The target was a RICIN domain-containing protein from Streptomyces, possibly just one domain of it. Its site was a patch of strands and loops near the N-terminus, mixing charged, polar and nonpolar side chains.

Target sequence: MERVANGTYTFRSGAKSLTAEVGRTPDGYVTLRAANGCLEVRGGELTLNVPLQPGIEVSEQTCDAGNTLQRWQLERVGGGYRLTNAITQMAVAVSGDGRLVQYPPDQRRPAVWRLTAE

Starting 92-residue minibinder: MKKIKITIELKKIERKGKVLQQLTARLESPNPRLRAFAYVEDGNVIVNLSEYADPNDPDIILARRTVFTKPISEIKLDKENEYEVEVPDDLQ

All structures and binding effects here were computed, not measured. Each trial modified the best design so far, the template. Substituted residues always belong to the binder, and the residues they contact to the target.

## Trial 1: F37Y, V40M

Phe37 and Val40, on the binder's third strand, rested against target Gln89 and Pro51, respectively. With F37Y and V40M, predicted binding was much stronger, and this became the template. Tyr37 stayed on Gln89, while Met40 touched Asn49 and paired backbones with Leu52. Binder Gln21 and Leu23 gained backbone hydrogen bonds to target Asn49, so better backbone pairing may explain the gain.

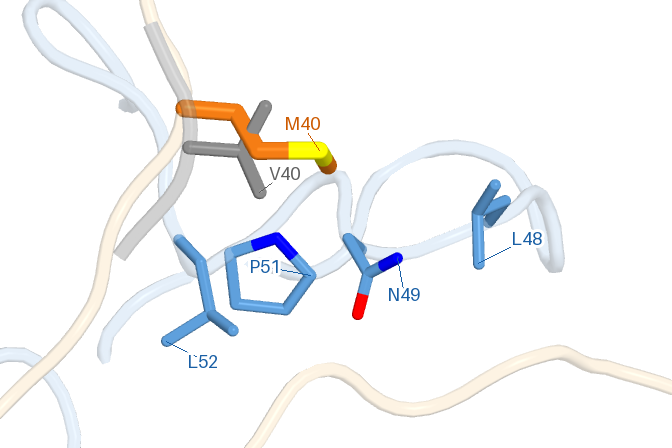
V40M near target Asn49, Pro51 and Leu52, with the old side chain gray, the new orange and target residues blue. The close-ups each come from a single predicted structure, whose polar contacts are dashed; the text counts only contacts that most of the models share.

## Trial 2: E41Y, S50E

E41Y replaced a glutamate that lay against Pro54 and hydrogen-bonded to Gln107; S50E, a serine that grazed Gln89. The variant was predicted to bind far worse. No reliable pose emerged, leaving the cause unclear.

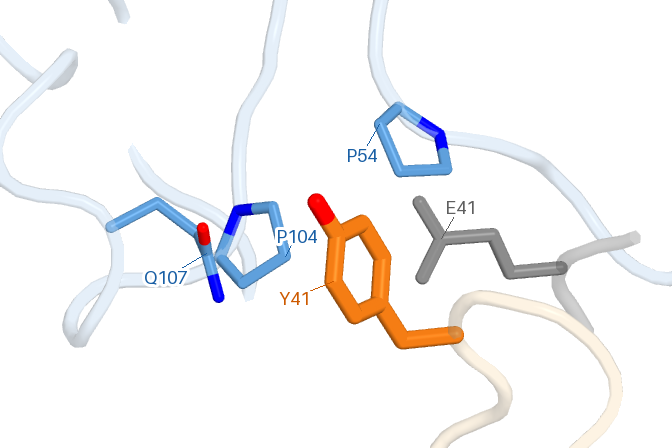
E41Y beside target Pro54, Pro104 and Gln107.

## Trial 3: E41Y, D54Y

Here E41Y accompanied D54Y, at a loop aspartate without lasting target contact. Predicted binding was weaker. Tyr41 kept the glutamate's partners and added Pro104, while Tyr54 met Arg3 and the Met1 backbone. But the binder shifted: its Tyr39 left target Pro54 and Met90, and its Leu23 left Leu52, losses that perhaps outweighed the gains.

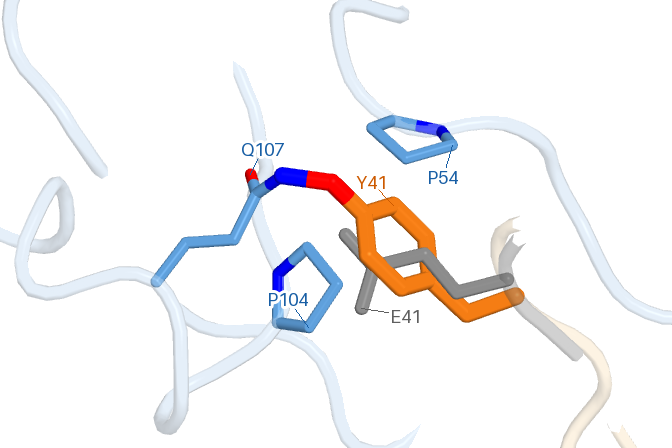
E41Y with target Pro54, Pro104 and Gln107.

## Trial 4: I61T, T66E

On the binder's fifth strand, Ile61 leaned on Glu75 and Thr66 brushed Asp106. I61T with T66E left predicted binding much weaker, with no dependable pose. Losing nonpolar bulk, or bringing a carboxylate near Asp106, could be responsible.

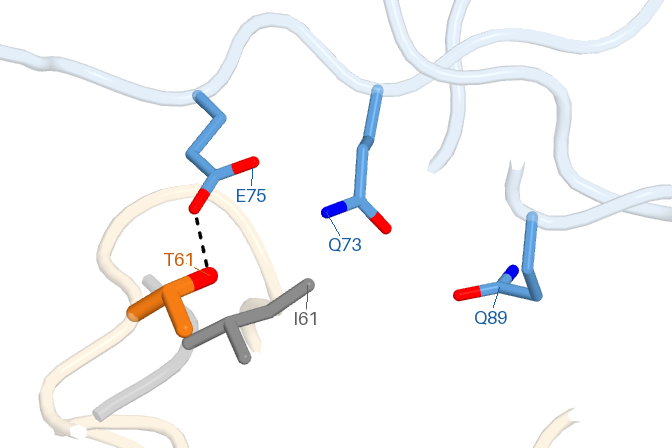
I61T near target Gln73, Glu75 and Gln89.

## Trial 5: L10A, L20I

L10A shortened a leucine that skimmed Asn49, and L20I reshaped one lying against Leu46 and Thr47. The pair was predicted to bind far worse and could not be placed confidently. Alanine may have weakened the binder's own packing.

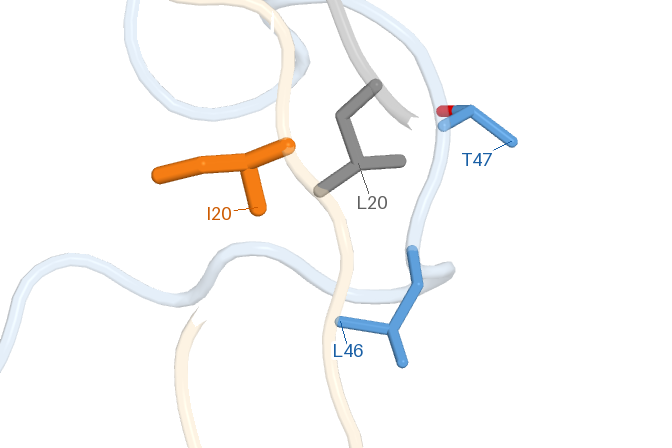
L20I overlaid beside target Leu46 and Thr47.

## Trial 6: K3T, Q21V, T24R, I61K

K3T and T24R changed residues without stable contacts. Q21V replaced a glutamine touching Leu48 and the Asn49 region through a backbone hydrogen bond, and I61K the isoleucine on Glu75. Predicted binding became far weaker. In a shifted pose, binder Arg24 hydrogen-bonded to Tyr29 and Val21 retained Leu48, but Lys61 found no steady partner. Both backbone bonds to target Asn49 vanished, as did binder Glu41's contacts, plausibly accounting for the loss.

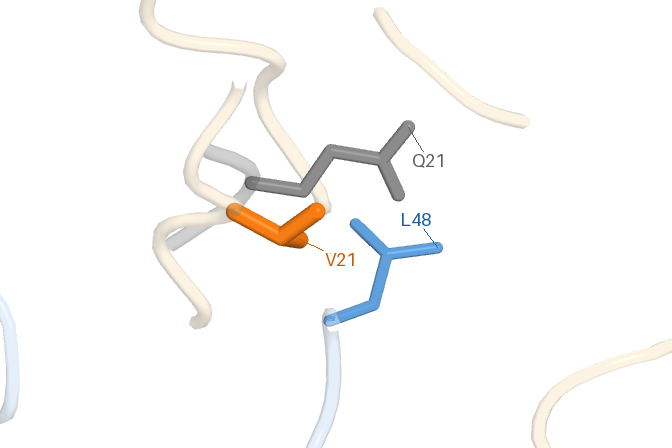
Q21V against target Leu48.

## Trial 7: R64F, T66H

Arg64 formed a salt bridge with Glu75 and touched Pro105, though it sat near the like-charged target Arg82; Thr66 just reached Asp106. After R64F and T66H, predicted binding was much weaker and the pose uncertain. Phenylalanine cannot form that salt bridge, one likely cost.

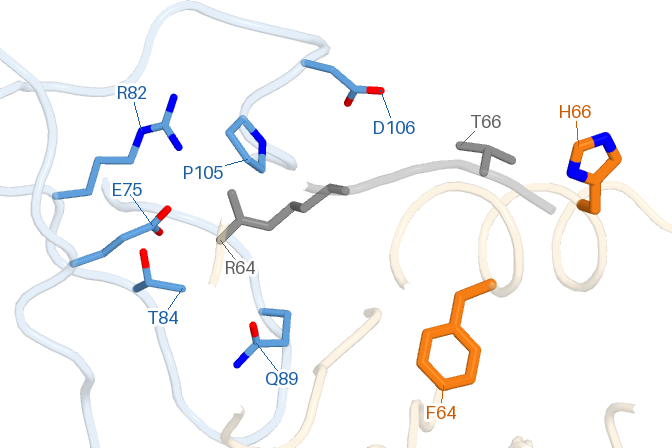
R64F and T66H overlaid near target Glu75, Arg82 and Asp106.

## Trial 8: S29D, N56D, P58G

S29D, N56D and P58G all fell in loops. Ser29 had no steady partner, Asn56 made a backbone hydrogen bond to Arg3, and Pro58 nestled against Gly28, Tyr29 and Gln73. This design was predicted to bind far worse, without a trustworthy pose. Glycine probably sacrificed both the proline's packing and its rigidity.

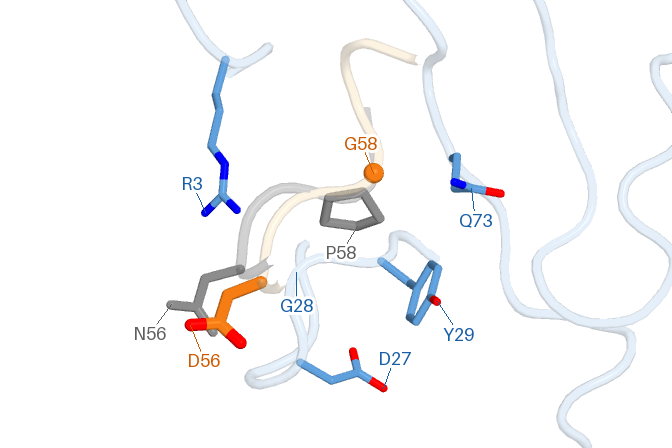
P58G and N56D overlaid near target Arg3, Tyr29 and Gln73.

## Trial 9: R35Y, N56Q

R35Y replaced the arginine hydrogen-bonded to Tyr29, and N56Q lengthened the asparagine beside Arg3. Much weaker predicted binding followed, and no clear pose. Tyrosine may not reproduce arginine's flexible reach.

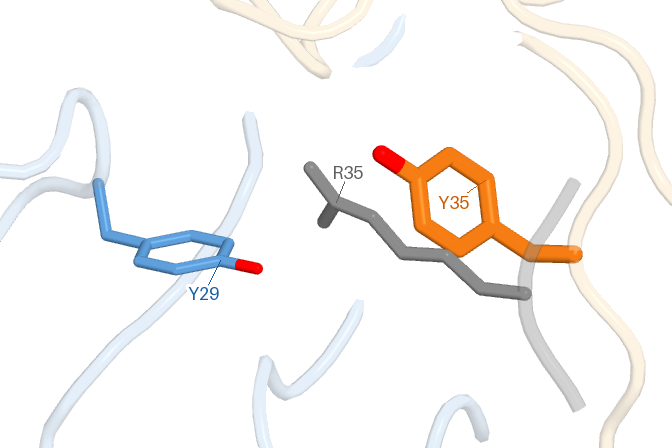
R35Y near target Tyr29.

## Trial 10: L23H, R35W, Y52H, N56Y

L23H and Y52H altered a leucine contacting Asn49 and Leu52 and a tyrosine hydrogen-bonded to Gln89; R35W and N56Y revisited the partners of Tyr29 and Arg3. Together they were predicted to bind far worse. With no credible pose, the cause could not be assigned.

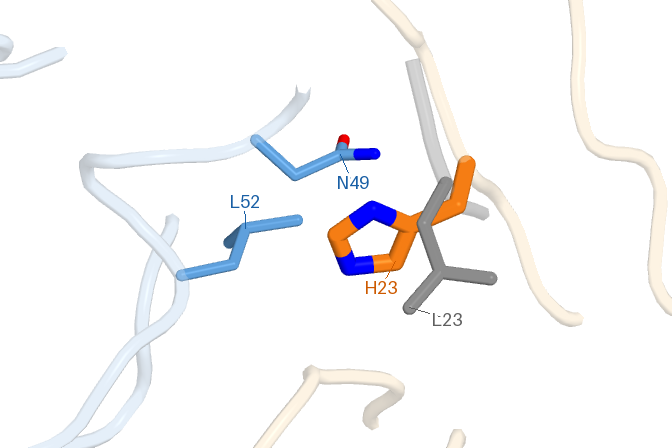
L23H overlaid beside target Asn49 and Leu52.

## Trial 11: Y39M, E41Y, D54Y

Y39M joined E41Y and D54Y, replacing a tyrosine that covered Leu52, Pro54, Met90 and Pro104 and hydrogen-bonded to Gln107. Predicted binding was stronger, making this the template. In a shifted pose, Met39 lay against Gln89 and Met90, Tyr41 and Tyr54 repeated their trial 3 contacts, and binder Tyr37 gained hydrogen bonds to Tyr29 and Gln73, although some contacts with Asn49 disappeared.

Only Y39M distinguished this design from trial 3. Tyrosines at 39 and 41 probably competed for the Pro54–Pro104 surface, and flexible methionine made room.

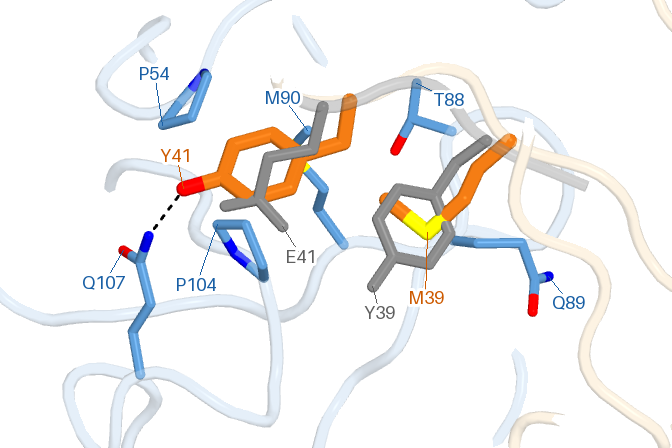
Y39M and E41Y near target Pro54, Met90 and Pro104.

## Trial 12: L23S, R35M, Y54L, I60Y

L23S, R35M, Y54L and I60Y changed residues that respectively grazed Asn49, hydrogen-bonded to Tyr29, engaged Met1 and Arg3, and touched Arg3 and Val4. Predicted binding was far weaker, with the pose unresolved. Methionine and leucine lack the hydrogen-bonding groups they replaced, which may have contributed.

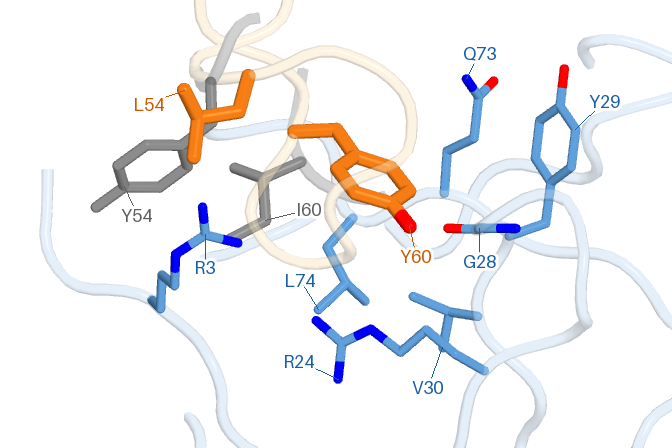
I60Y and Y54L overlaid near target Arg3, Arg24 and Tyr29.

## Trial 13: L27N, S50E, D57E, I61V

L27N lay away from the interface, and S50E changed the serine grazing Gln89. D57E lengthened Arg3's salt-bridge partner, while I61V trimmed a residue touching Gln73 and Glu75 and pairing backbones with Leu74 and Arg76. The result was predicted to bind better and became the template.

Glu57 and Val61 preserved those contacts, and Glu50 hydrogen-bonded to Gln73 and Gln89. Binder Asn48 also bonded to Gln89, while Tyr37 moved to target Ile87. This polar network plausibly helped, though no substitution was isolated. S50E had also featured in trial 2, so its effect may depend on its neighbors.

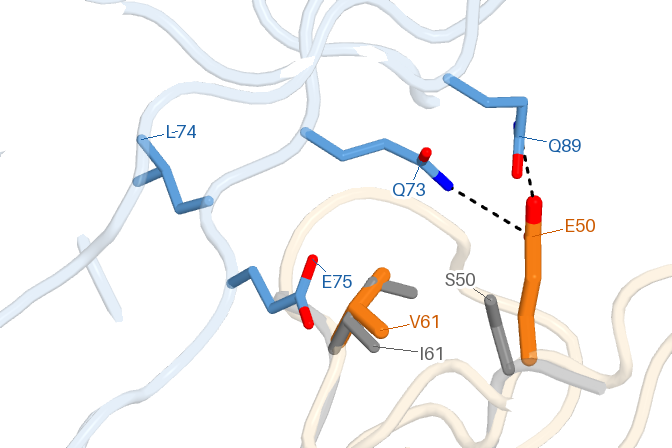
I61V and S50E near target Gln73, Glu75 and Gln89.

## Trial 14: E57A, P58L, V61T

E57A replaced Arg3's acidic partner, P58L the proline on Gly28 and Tyr29, and V61T the valine on Gln73 and Glu75. Predicted binding turned much weaker, and no convincing pose remained. A lost salt bridge, a looser loop or a more polar strand could each explain it.

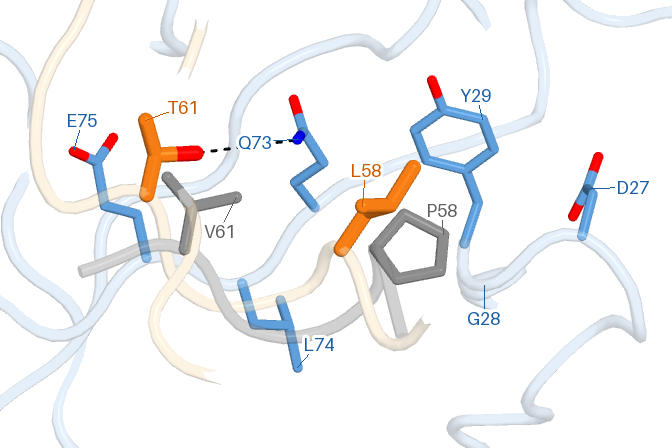
P58L and V61T near target Tyr29, Gln73 and Glu75.

## Trial 15: Y54D, P58G, L62I, A63K

Y54D and P58G changed the residues on Met1 and Arg3 and on Gly28 and Tyr29. L62I altered a leucine brushing Met1 and Arg76, and A63K an alanine without steady contacts. The combination was predicted to bind far worse and had no reliable pose. Earlier templates had tolerated Asp54, making the proline's loss a likelier suspect.

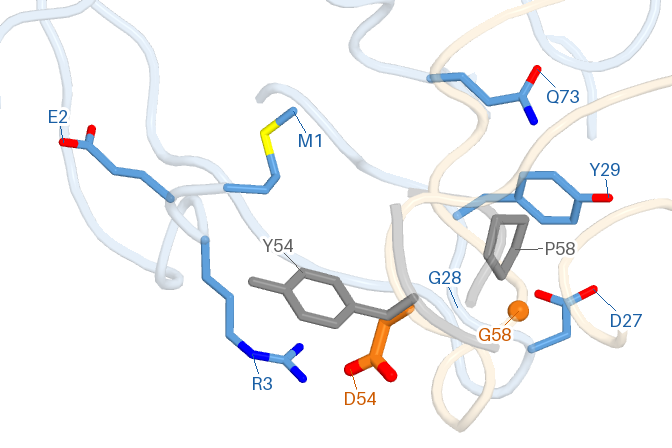
P58G and Y54D overlaid near target Met1, Arg3 and Tyr29.

## Trial 16: Y54W, D59W

Y54W enlarged the tyrosine on Met1 and Arg3; D59W replaced an aspartate salt-bridged to Arg24 and backbone-paired with Leu74. Predicted binding was much weaker. Trp54 touched Glu2 and Arg3, and Trp59 spread across Arg3, Val4, Arg24, Tyr29, Val30 and Leu74. That broad packing apparently could not repay the lost salt bridge and hydrogen bonds, from position 54 to Met1 and from binder Arg35 to Tyr29.

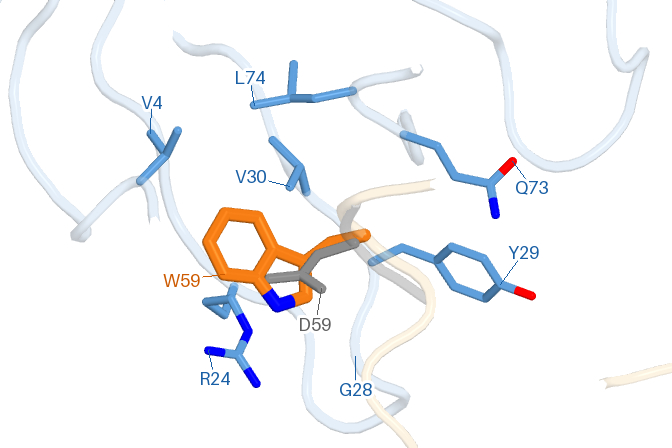
D59W among target Val4, Arg24, Tyr29 and Leu74.

## The final design and the target's preferences

The best design came from trial 13 and carried L27N, F37Y, Y39M, V40M, E41Y, S50E, D54Y, D57E and I61V. It was predicted to bind far better than the start, with a confidently modelled interface.

Final sequence: MKKIKITIELKKIERKGKVLQQLTARNESPNPRLRAYAMMYDGNVIVNLEEYAYPNEPDIVLARRTVFTKPISEIKLDKENEYEVEVPDDLQ

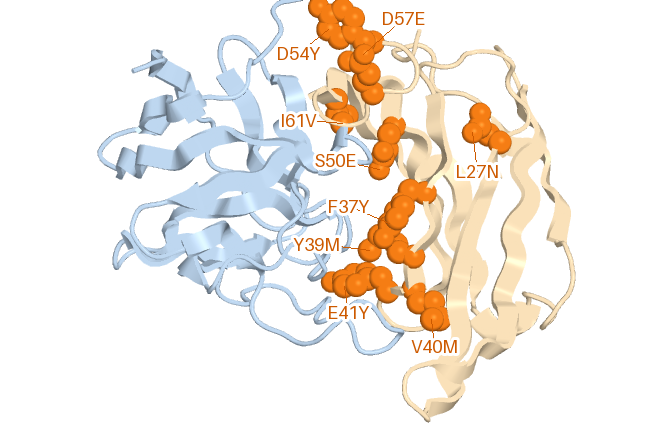
The final complex, target pale blue and binder pale orange, with side chains differing from the start as orange spheres.

The predictions favored acidic binder residues at 57 and 59 facing target Arg3 and Arg24, proline at 58 against Gly28 and Tyr29, and a branched nonpolar residue at 61, backbone-paired with Leu74 and Arg76. They favored arginines at 35 and 64 for target Tyr29 and Glu75, and hydrogen-bonding side chains at 48 and 50 around Gln89 and Gln73. Tyrosines suited 37, 41 and 54, the latter two when accompanied by methionine at 39.

The predictions disfavored tyrosines at both 39 and 41, threonine or lysine at 61, replacing Pro58 or Arg35, and trading salt bridges for aromatic bulk, though these lessons all came from substitutions made in combination.